Q: The target is a lysozyme inhibitor LprI family protein from Bacillaceae, possibly just one domain of it: MERSLVEFEKALENGTTVEMKQAQGDIFTRWDNMLNEIYQVLEEQLSPRDMDKLREEQRNWIKYRDETAKEAASKYEGGTMESLEYISTQAGLTKERCYELVEGYME

The starting design is an 85-residue minibinder: QKKEEEELEEEEEELEEAGDEALDAYEELSKKIKEAYESGNLEKAAKLAKELKVVRQKLFKILKKLFRVKKKKKKLKKKKKKKKQ

Modelled complex:
């Protein structure tokens, strides 16, 4: 049975590092899917020119997200916490990008 | 200031949980729509698609509130740093 996001977030408080990485990976994937859904909605609503600008912003944001995650993870060099911090930062930034796009482009 | 920050943290936590619940609901409904379409039940798929639009609007309202709360928290933290100097 597939766990809800609420259950995964509660598990983060009590899980092992392996369970924490899995939970953050699930959070990342689900919010990345929602980001793609938001993007498709905006493609229906924005002019081709505004959508081209958004595509460029999204490419730049992906680079920013991944570089930020790498920098955050670097404080744990080579340990199991390095990959956890990396995916945790990616998940958080992806979730926040969803907020930013909806607030900035919708209604 | 400290009480205002605590209130914002509480509001953020509530909205984060509500956002996660709304995303769960959106994804569950999307899965049911896909299953209905794949089984040839186009009438069910269309009915659920109307429901999905309502759930999506709810989700997006929560996401907007989260962005605004997080922005307010950042402004409050900047003011605290300036006053400590």
């Amino acid at each position: 049975m597939e766990r809800s996001l609420v259950e995964f977030e509660k598990a983060l408080e009590n899980g092992t590092t392996v369970e924490m990485k899995q939970a953050q990976g699930d959070i990342f994937t689900r919010w990345d899917n929602m980001l793609n859904e938001i993007y498709q909605v905006l493609e229906e609503q924005l002019s081709p020119r505004d959508m081209d600008k958004l595509r460029e912003e999204q490419r730049n944001w992906i680079k920013y997200r991944d570089e930020t995650a790498k920098e955050a993870a670097s404080k744990y060099e080579g340990g199991t916490m390095e990959s956890l911090e990396y995916i945790s930062t990616q998940a958080g930034l992806t979730k926040e990008r969803c907020y930013e796009l909806v607030e900035g482009y919708m209604e | 200031q400290k009480k205002e920050e605590e209130e914002l943290e509480e509001e953020e936590e509530e909205l984060e949980e509500a956002g996660d619940e709304a995303l769960d609901a959106y994804e569950e409904l999307s899965k049911k729509i896909k299953e209905a379409y794949e089984s040839g039940n186009l009438e069910k798929a269309a009915k659920l698609a109307k429901e999905l639009k309502v759930v999506r609007q709810k989700l997006f309202k929560i996401l907007k509130k989260l962005f605004r709360v997080k922005k307010k928290k950042k402004k409050l933290k900047k003011k605290k740093k300036k006053k400590k100097q």

How does it sit?

A: All the structures and outcomes here are computed, and none is measured. Two binder helices lie against a mostly helical site. From the first, L23 and Y26 meet the target's M34, while acidic residues pair with its R30 and K95. From the second, F60, L63 and F67 cover a patch including the target's I38, Y99 and V102.

Q: How does the binder mutant L23->A/Y26->K stack up against the start on predicted binding?

A: Far behind, with no reliable pose. L23 normally rests on the target's R30, W31 and M34, while Y26 touches M34 and hydrogen-bonds to E37. Losing both a leucine and a ring probably strips away too much hydrophobic cover.

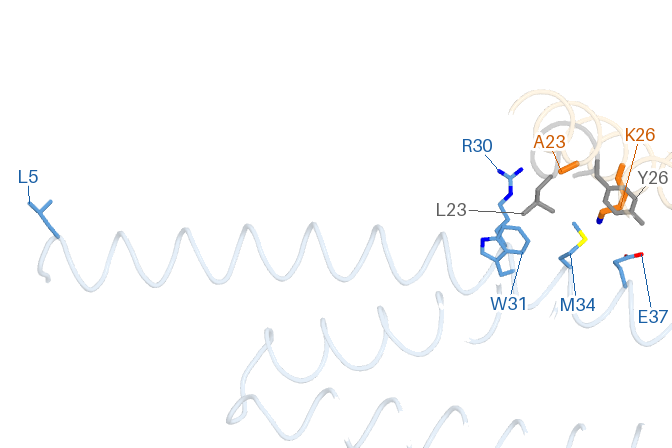
Binder edits L23->A/Y26->K near the target's R30, W31, M34 and E37, with old side chains gray, new ones orange and target residues blue. These views use one predicted model apiece and draw its polar contacts as dashes; the description keeps to bonds found in a majority of the models.

Q: What's the verdict on D24->I/L66->A?

A: Neutral, with predicted binding about unchanged. I24 only grazes the target's R30, giving up a salt bridge, while A66 still reaches its Y99. Binder E16 loses its bridge to K95, but binder K71 gains one to E103, so the changes may offset each other.

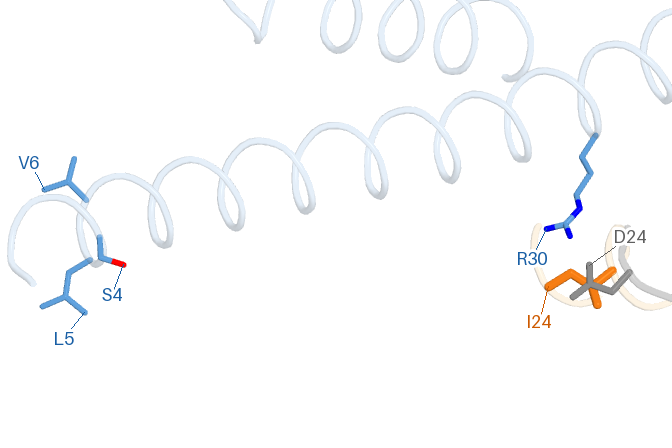
Binder edit D24->I beside the target's V6 and R30.

Q: Is E16->K/R68->P expected to increase affinity?

A: No, a decrease is expected. Binder position 16 loses its salt bridge to the target's K95 and its hydrogen bond to Y99. P68 still touches the target's E103 but cannot pair with its charge, and proline tends to disrupt helices. Either edit could be responsible.

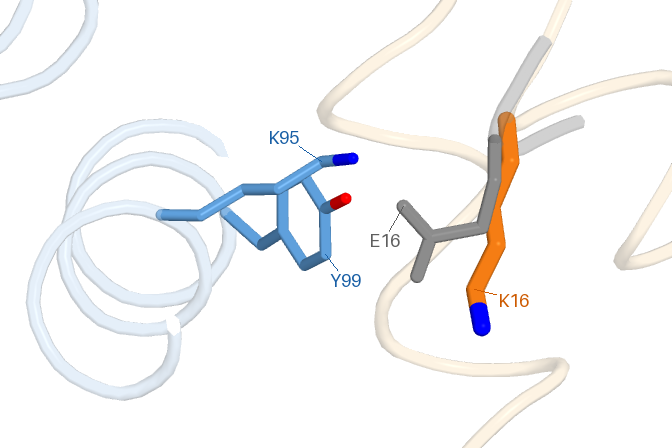
Binder edit E16->K beside the target's K95 and Y99.

Q: How does L23->F/K70->R compare with the current lead, still the starting design?

A: It falls behind in predicted binding. F23 meets the same target residues as leucine. R70 stays on the target's Y99 but brings its positive charge close to K95, which loses its bridge to binder E16. Repulsion is plausible, though the bulkier F23 may contribute.

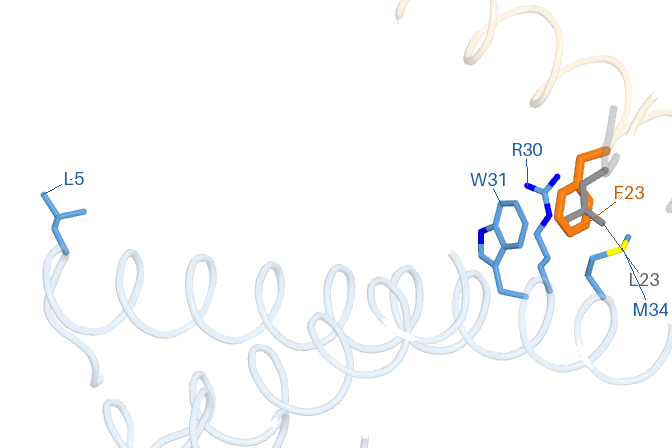
Binder edit L23->F among the target's R30, W31 and M34.

Q: What's the verdict on K64->R/L66->W?

A: Strongly unfavourable in the prediction, which finds no convincing placement. K64 ordinarily lies along the target's V102, E103, M106 and E107, hydrogen-bonding to the M106 backbone, while L66 touches Y99. Both replacements are bigger and may not fit.

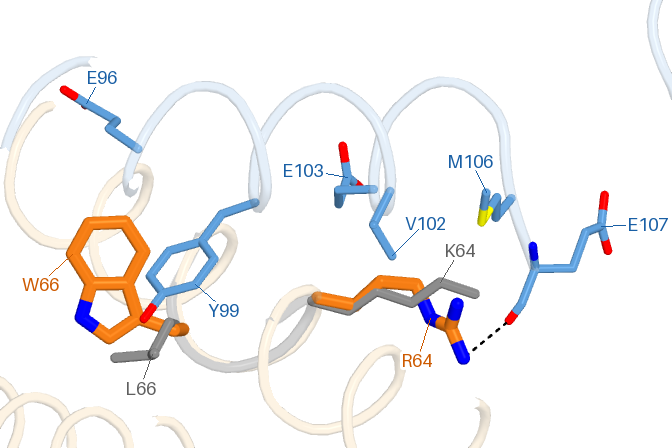
Binder edits K64->R/L66->W near the target's Y99, V102, E103, M106 and E107.

Q: Is L23->M/D24->T expected to raise affinity?

A: No real change is expected. Flexible, hydrophobic M23 keeps leucine's partners. T24 trades the salt bridge with the target's R30 for a hydrogen bond, and binder D20 picks up a bridge to R30, perhaps compensating.

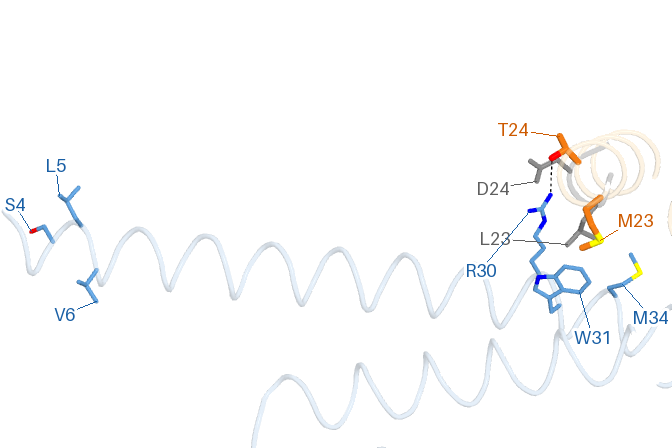
Binder edits L23->M/D24->T near the target's R30, W31 and M34.

Q: Where does E16->D/D24->T stand on predicted binding?

A: Ahead, and it becomes the current lead. The shorter D16 keeps the salt bridge to the target's K95 but drops the hydrogen bond to Y99, and T24 again hydrogen-bonds to R30. These contacts don't explain the gain, and neither edit can be credited alone.

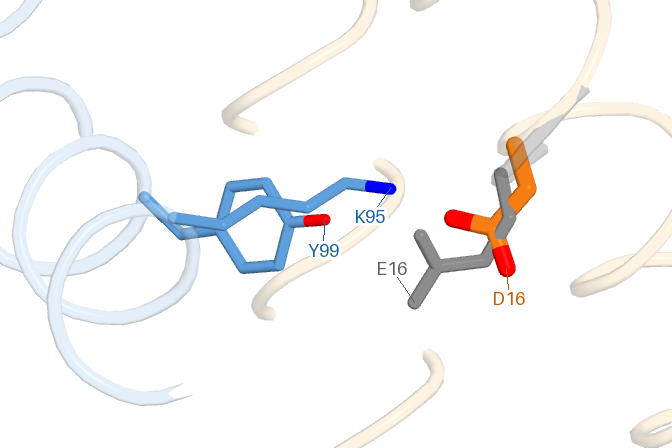
Binder edit E16->D beside the target's K95 and Y99.

Q: What's the verdict on adding Y26->F?

A: Favourable: predicted binding improves, making this the current lead. The ring still lies against the target's M34 and E37 but loses its hydrogen bond to E37. Binder R56 now forms a salt bridge with that glutamate, suggesting that removing the hydroxyl frees E37 for a charged partner.

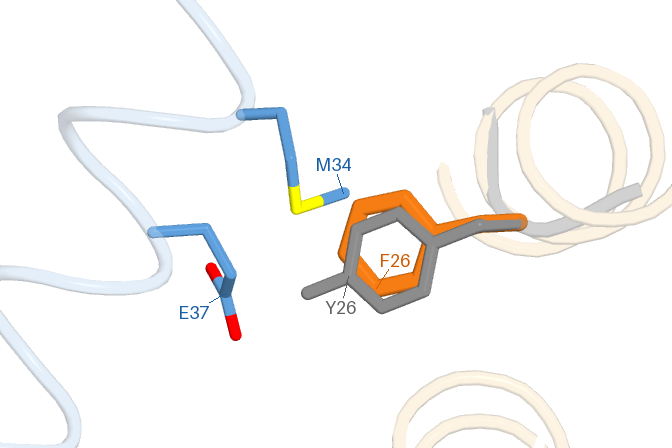
Binder edit Y26->F beside the target's M34 and E37.

Q: Is L63->F expected to increase affinity?

A: No, it should stay about the same, so the edit isn't kept. Leucine touches the target's W31 and Y99, and phenylalanine also reaches M34, I38 and V102, while binder E27 loses its close fit against R30. The hollow appears to accept a ring without rewarding it.

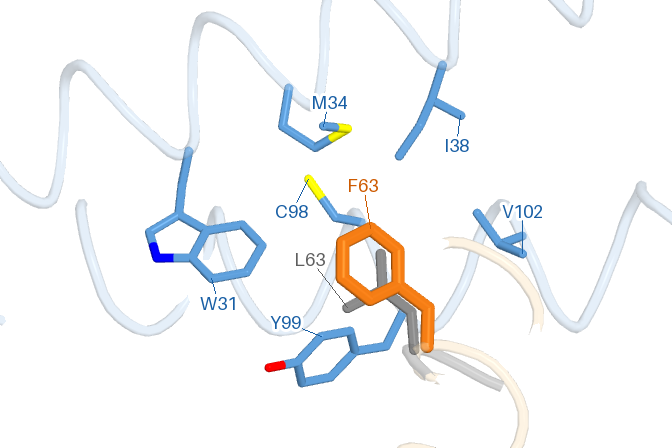
Binder edit L63->F among the target's W31, M34, I38, Y99 and V102.

Q: How does N41->D/L63->F stack up against the current lead?

A: Roughly level in predicted binding. Binder position 41 sits in a loop, with no lasting target contact either way. F63 again reaches further, but binder D16, L23 and K64 lose touch with the target's K95, M34 and E107 respectively, possibly cancelling any benefit.

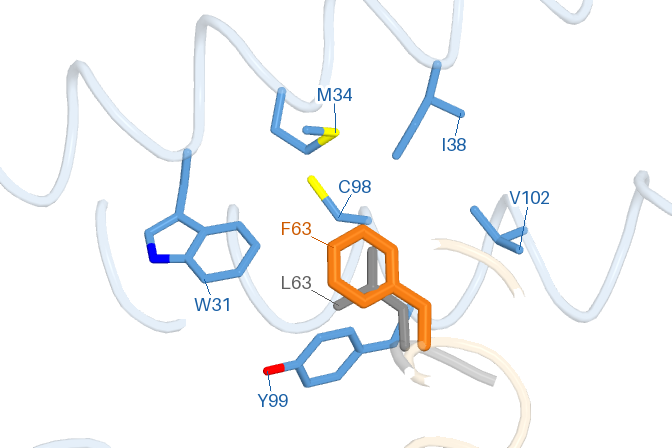
Binder edit L63->F with the target's W31, M34, I38, Y99 and V102.

Q: What's the verdict on L23->W/F67->L?

A: Unfavourable, with much weaker predicted binding. W23 touches the target's N33 in place of W31, L67 loses the ring's contact with E100, and the binder shifts. Its D16, T24 and F26 let go of the target's K95, R30 and M34 respectively. Tryptophan may be too large here, though the smaller L67 could share the blame.

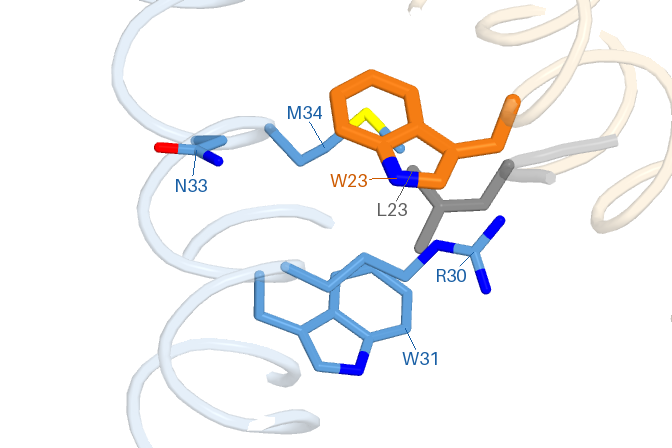
Binder edit L23->W near the target's R30, W31, N33 and M34.

Q: Is D16->E/F67->Y expected to increase affinity?

A: No, little change is expected, and the current lead stays. Either acid at binder position 16 pairs with the target's K95, and tyrosine covers its Y99, E100 and E103 just as phenylalanine does.

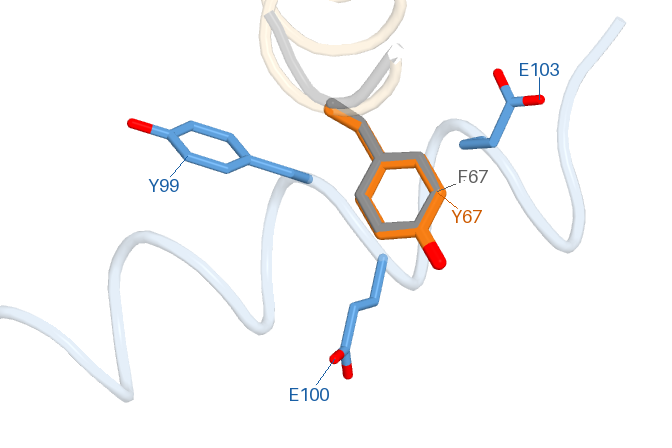
Binder edit F67->Y beside the target's Y99, E100 and E103.

Q: How does F67->Y/K70->L compare on predicted binding?

A: It comes out ahead and is now the current lead. Y67 keeps the ring's partners, position 70 moves from the target's Y99 to its E96, and binder D20 gains a salt bridge with R30. Removing a positive charge near the target's K95 may help, but no mutant tests K70->L alone.

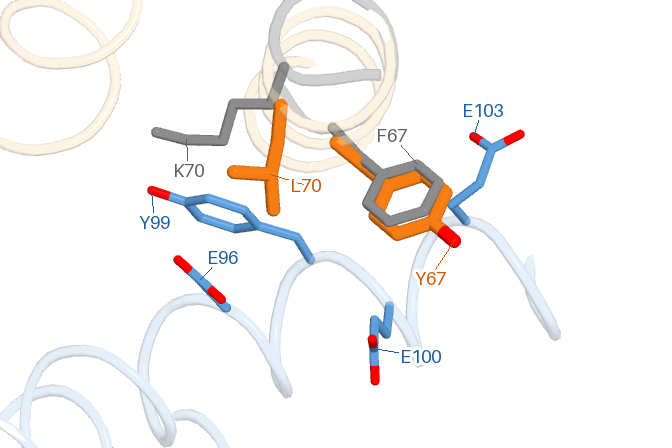
Binder edits F67->Y/K70->L near the target's E96, Y99, E100 and E103.

Q: What's the verdict on T24->S/L63->R?

A: Predicted binding is far weaker, and no dependable pose emerges. Serine could in principle keep threonine's hydrogen bond to the target's R30. Arginine is the likelier problem, since it puts a charge where leucine nestles against the target's W31 and Y99, though the edits aren't separated.

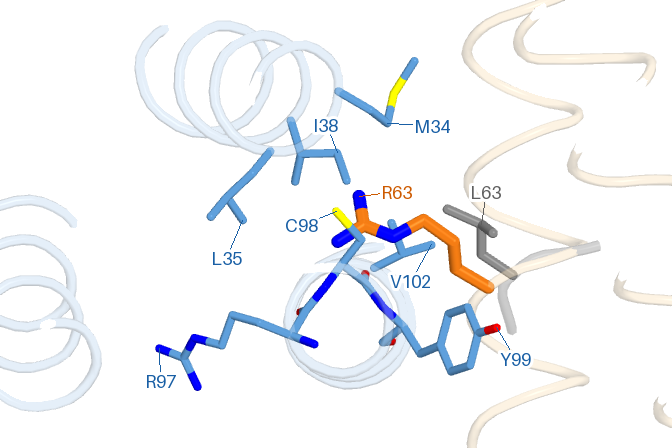
Binder edit L63->R, laid onto the earlier design's pose, among the target's M34, I38, Y99 and V102.

Q: Is L63->F expected to increase affinity on the new current lead?

A: No, it is expected to stay about level. The ring again adds the target's M34, I38 and V102 to leucine's partners, and binder K64 gains contact with E103. However, binder D16 parts from K95 and L23 from M34, which looks like an even trade.

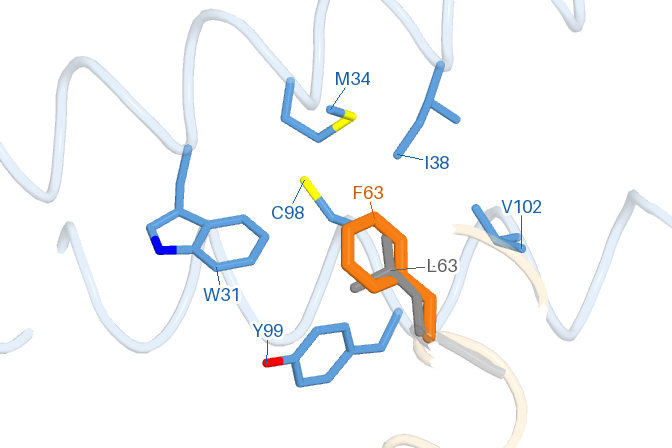
Binder edit L63->F amid the target's W31, M34, I38, Y99 and V102.

Q: How does E21->V/L63->F stack up?

A: Roughly level with the current lead in predicted binding, so it isn't kept. Position 21, on the binder's first helix, has no consistent target contact as either residue, and the gains and losses match those of L63->F alone.

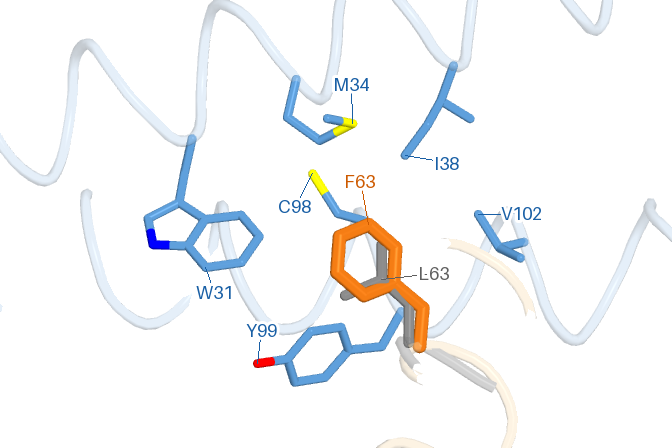
Binder edit L63->F facing the target's W31, M34, I38, Y99 and V102.

Q: Which design comes out best overall?

A: The one carrying E16->D/D24->T/Y26->F/F67->Y/K70->L. It has a confidently modelled interface and is predicted to bind far better than the start.

Its sequence is: QKKEEEELEEEEEELDEAGDEALTAFEELSKKIKEAYESGNLEKAAKLAKELKVVRQKLFKILKKLYRVLKKKKKLKKKKKKKKQ

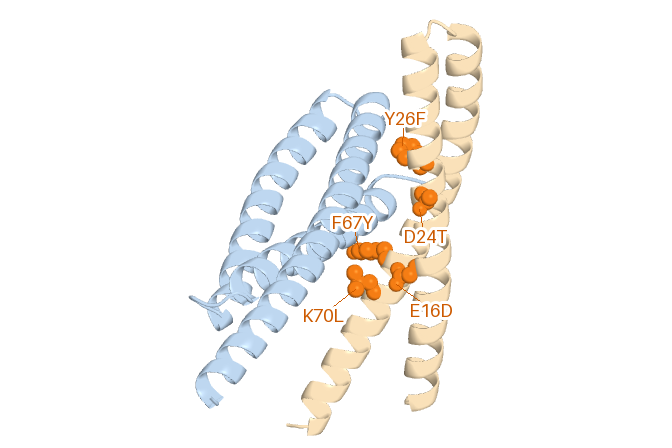
The final complex, with the target pale blue, the binder pale orange and side chains that differ from the start as orange spheres.

Q: So what does this target want from a binder?

A: The predictions favour a hydrophobic centre, with binder L23, F26, L59, F60 and L63 covering the target's W31, M34, I38, Y99 and V102. Leucine suffices at 23 and 63, though methionine at 23 and phenylalanine at 63 appear tolerated. The one gain traceable to a single edit is phenylalanine over tyrosine at 26. An aromatic ring at 67 and leucine at 70 complete the favoured surface.

Around the rim they favour complementary partners: binder D16 for the target's K95, D20, T24 and E27 for R30, R56 for E37, R68 for E103, and K64 for the backbone of M106 and E107.

The warnings are less certain because they come from paired edits. The predictions lean against alanine or large rings at binder position 23, lysine at 26, arginine at 63, added bulk at 64 and 66, leucine at 67, proline at 68, and positive charge near the target's K95.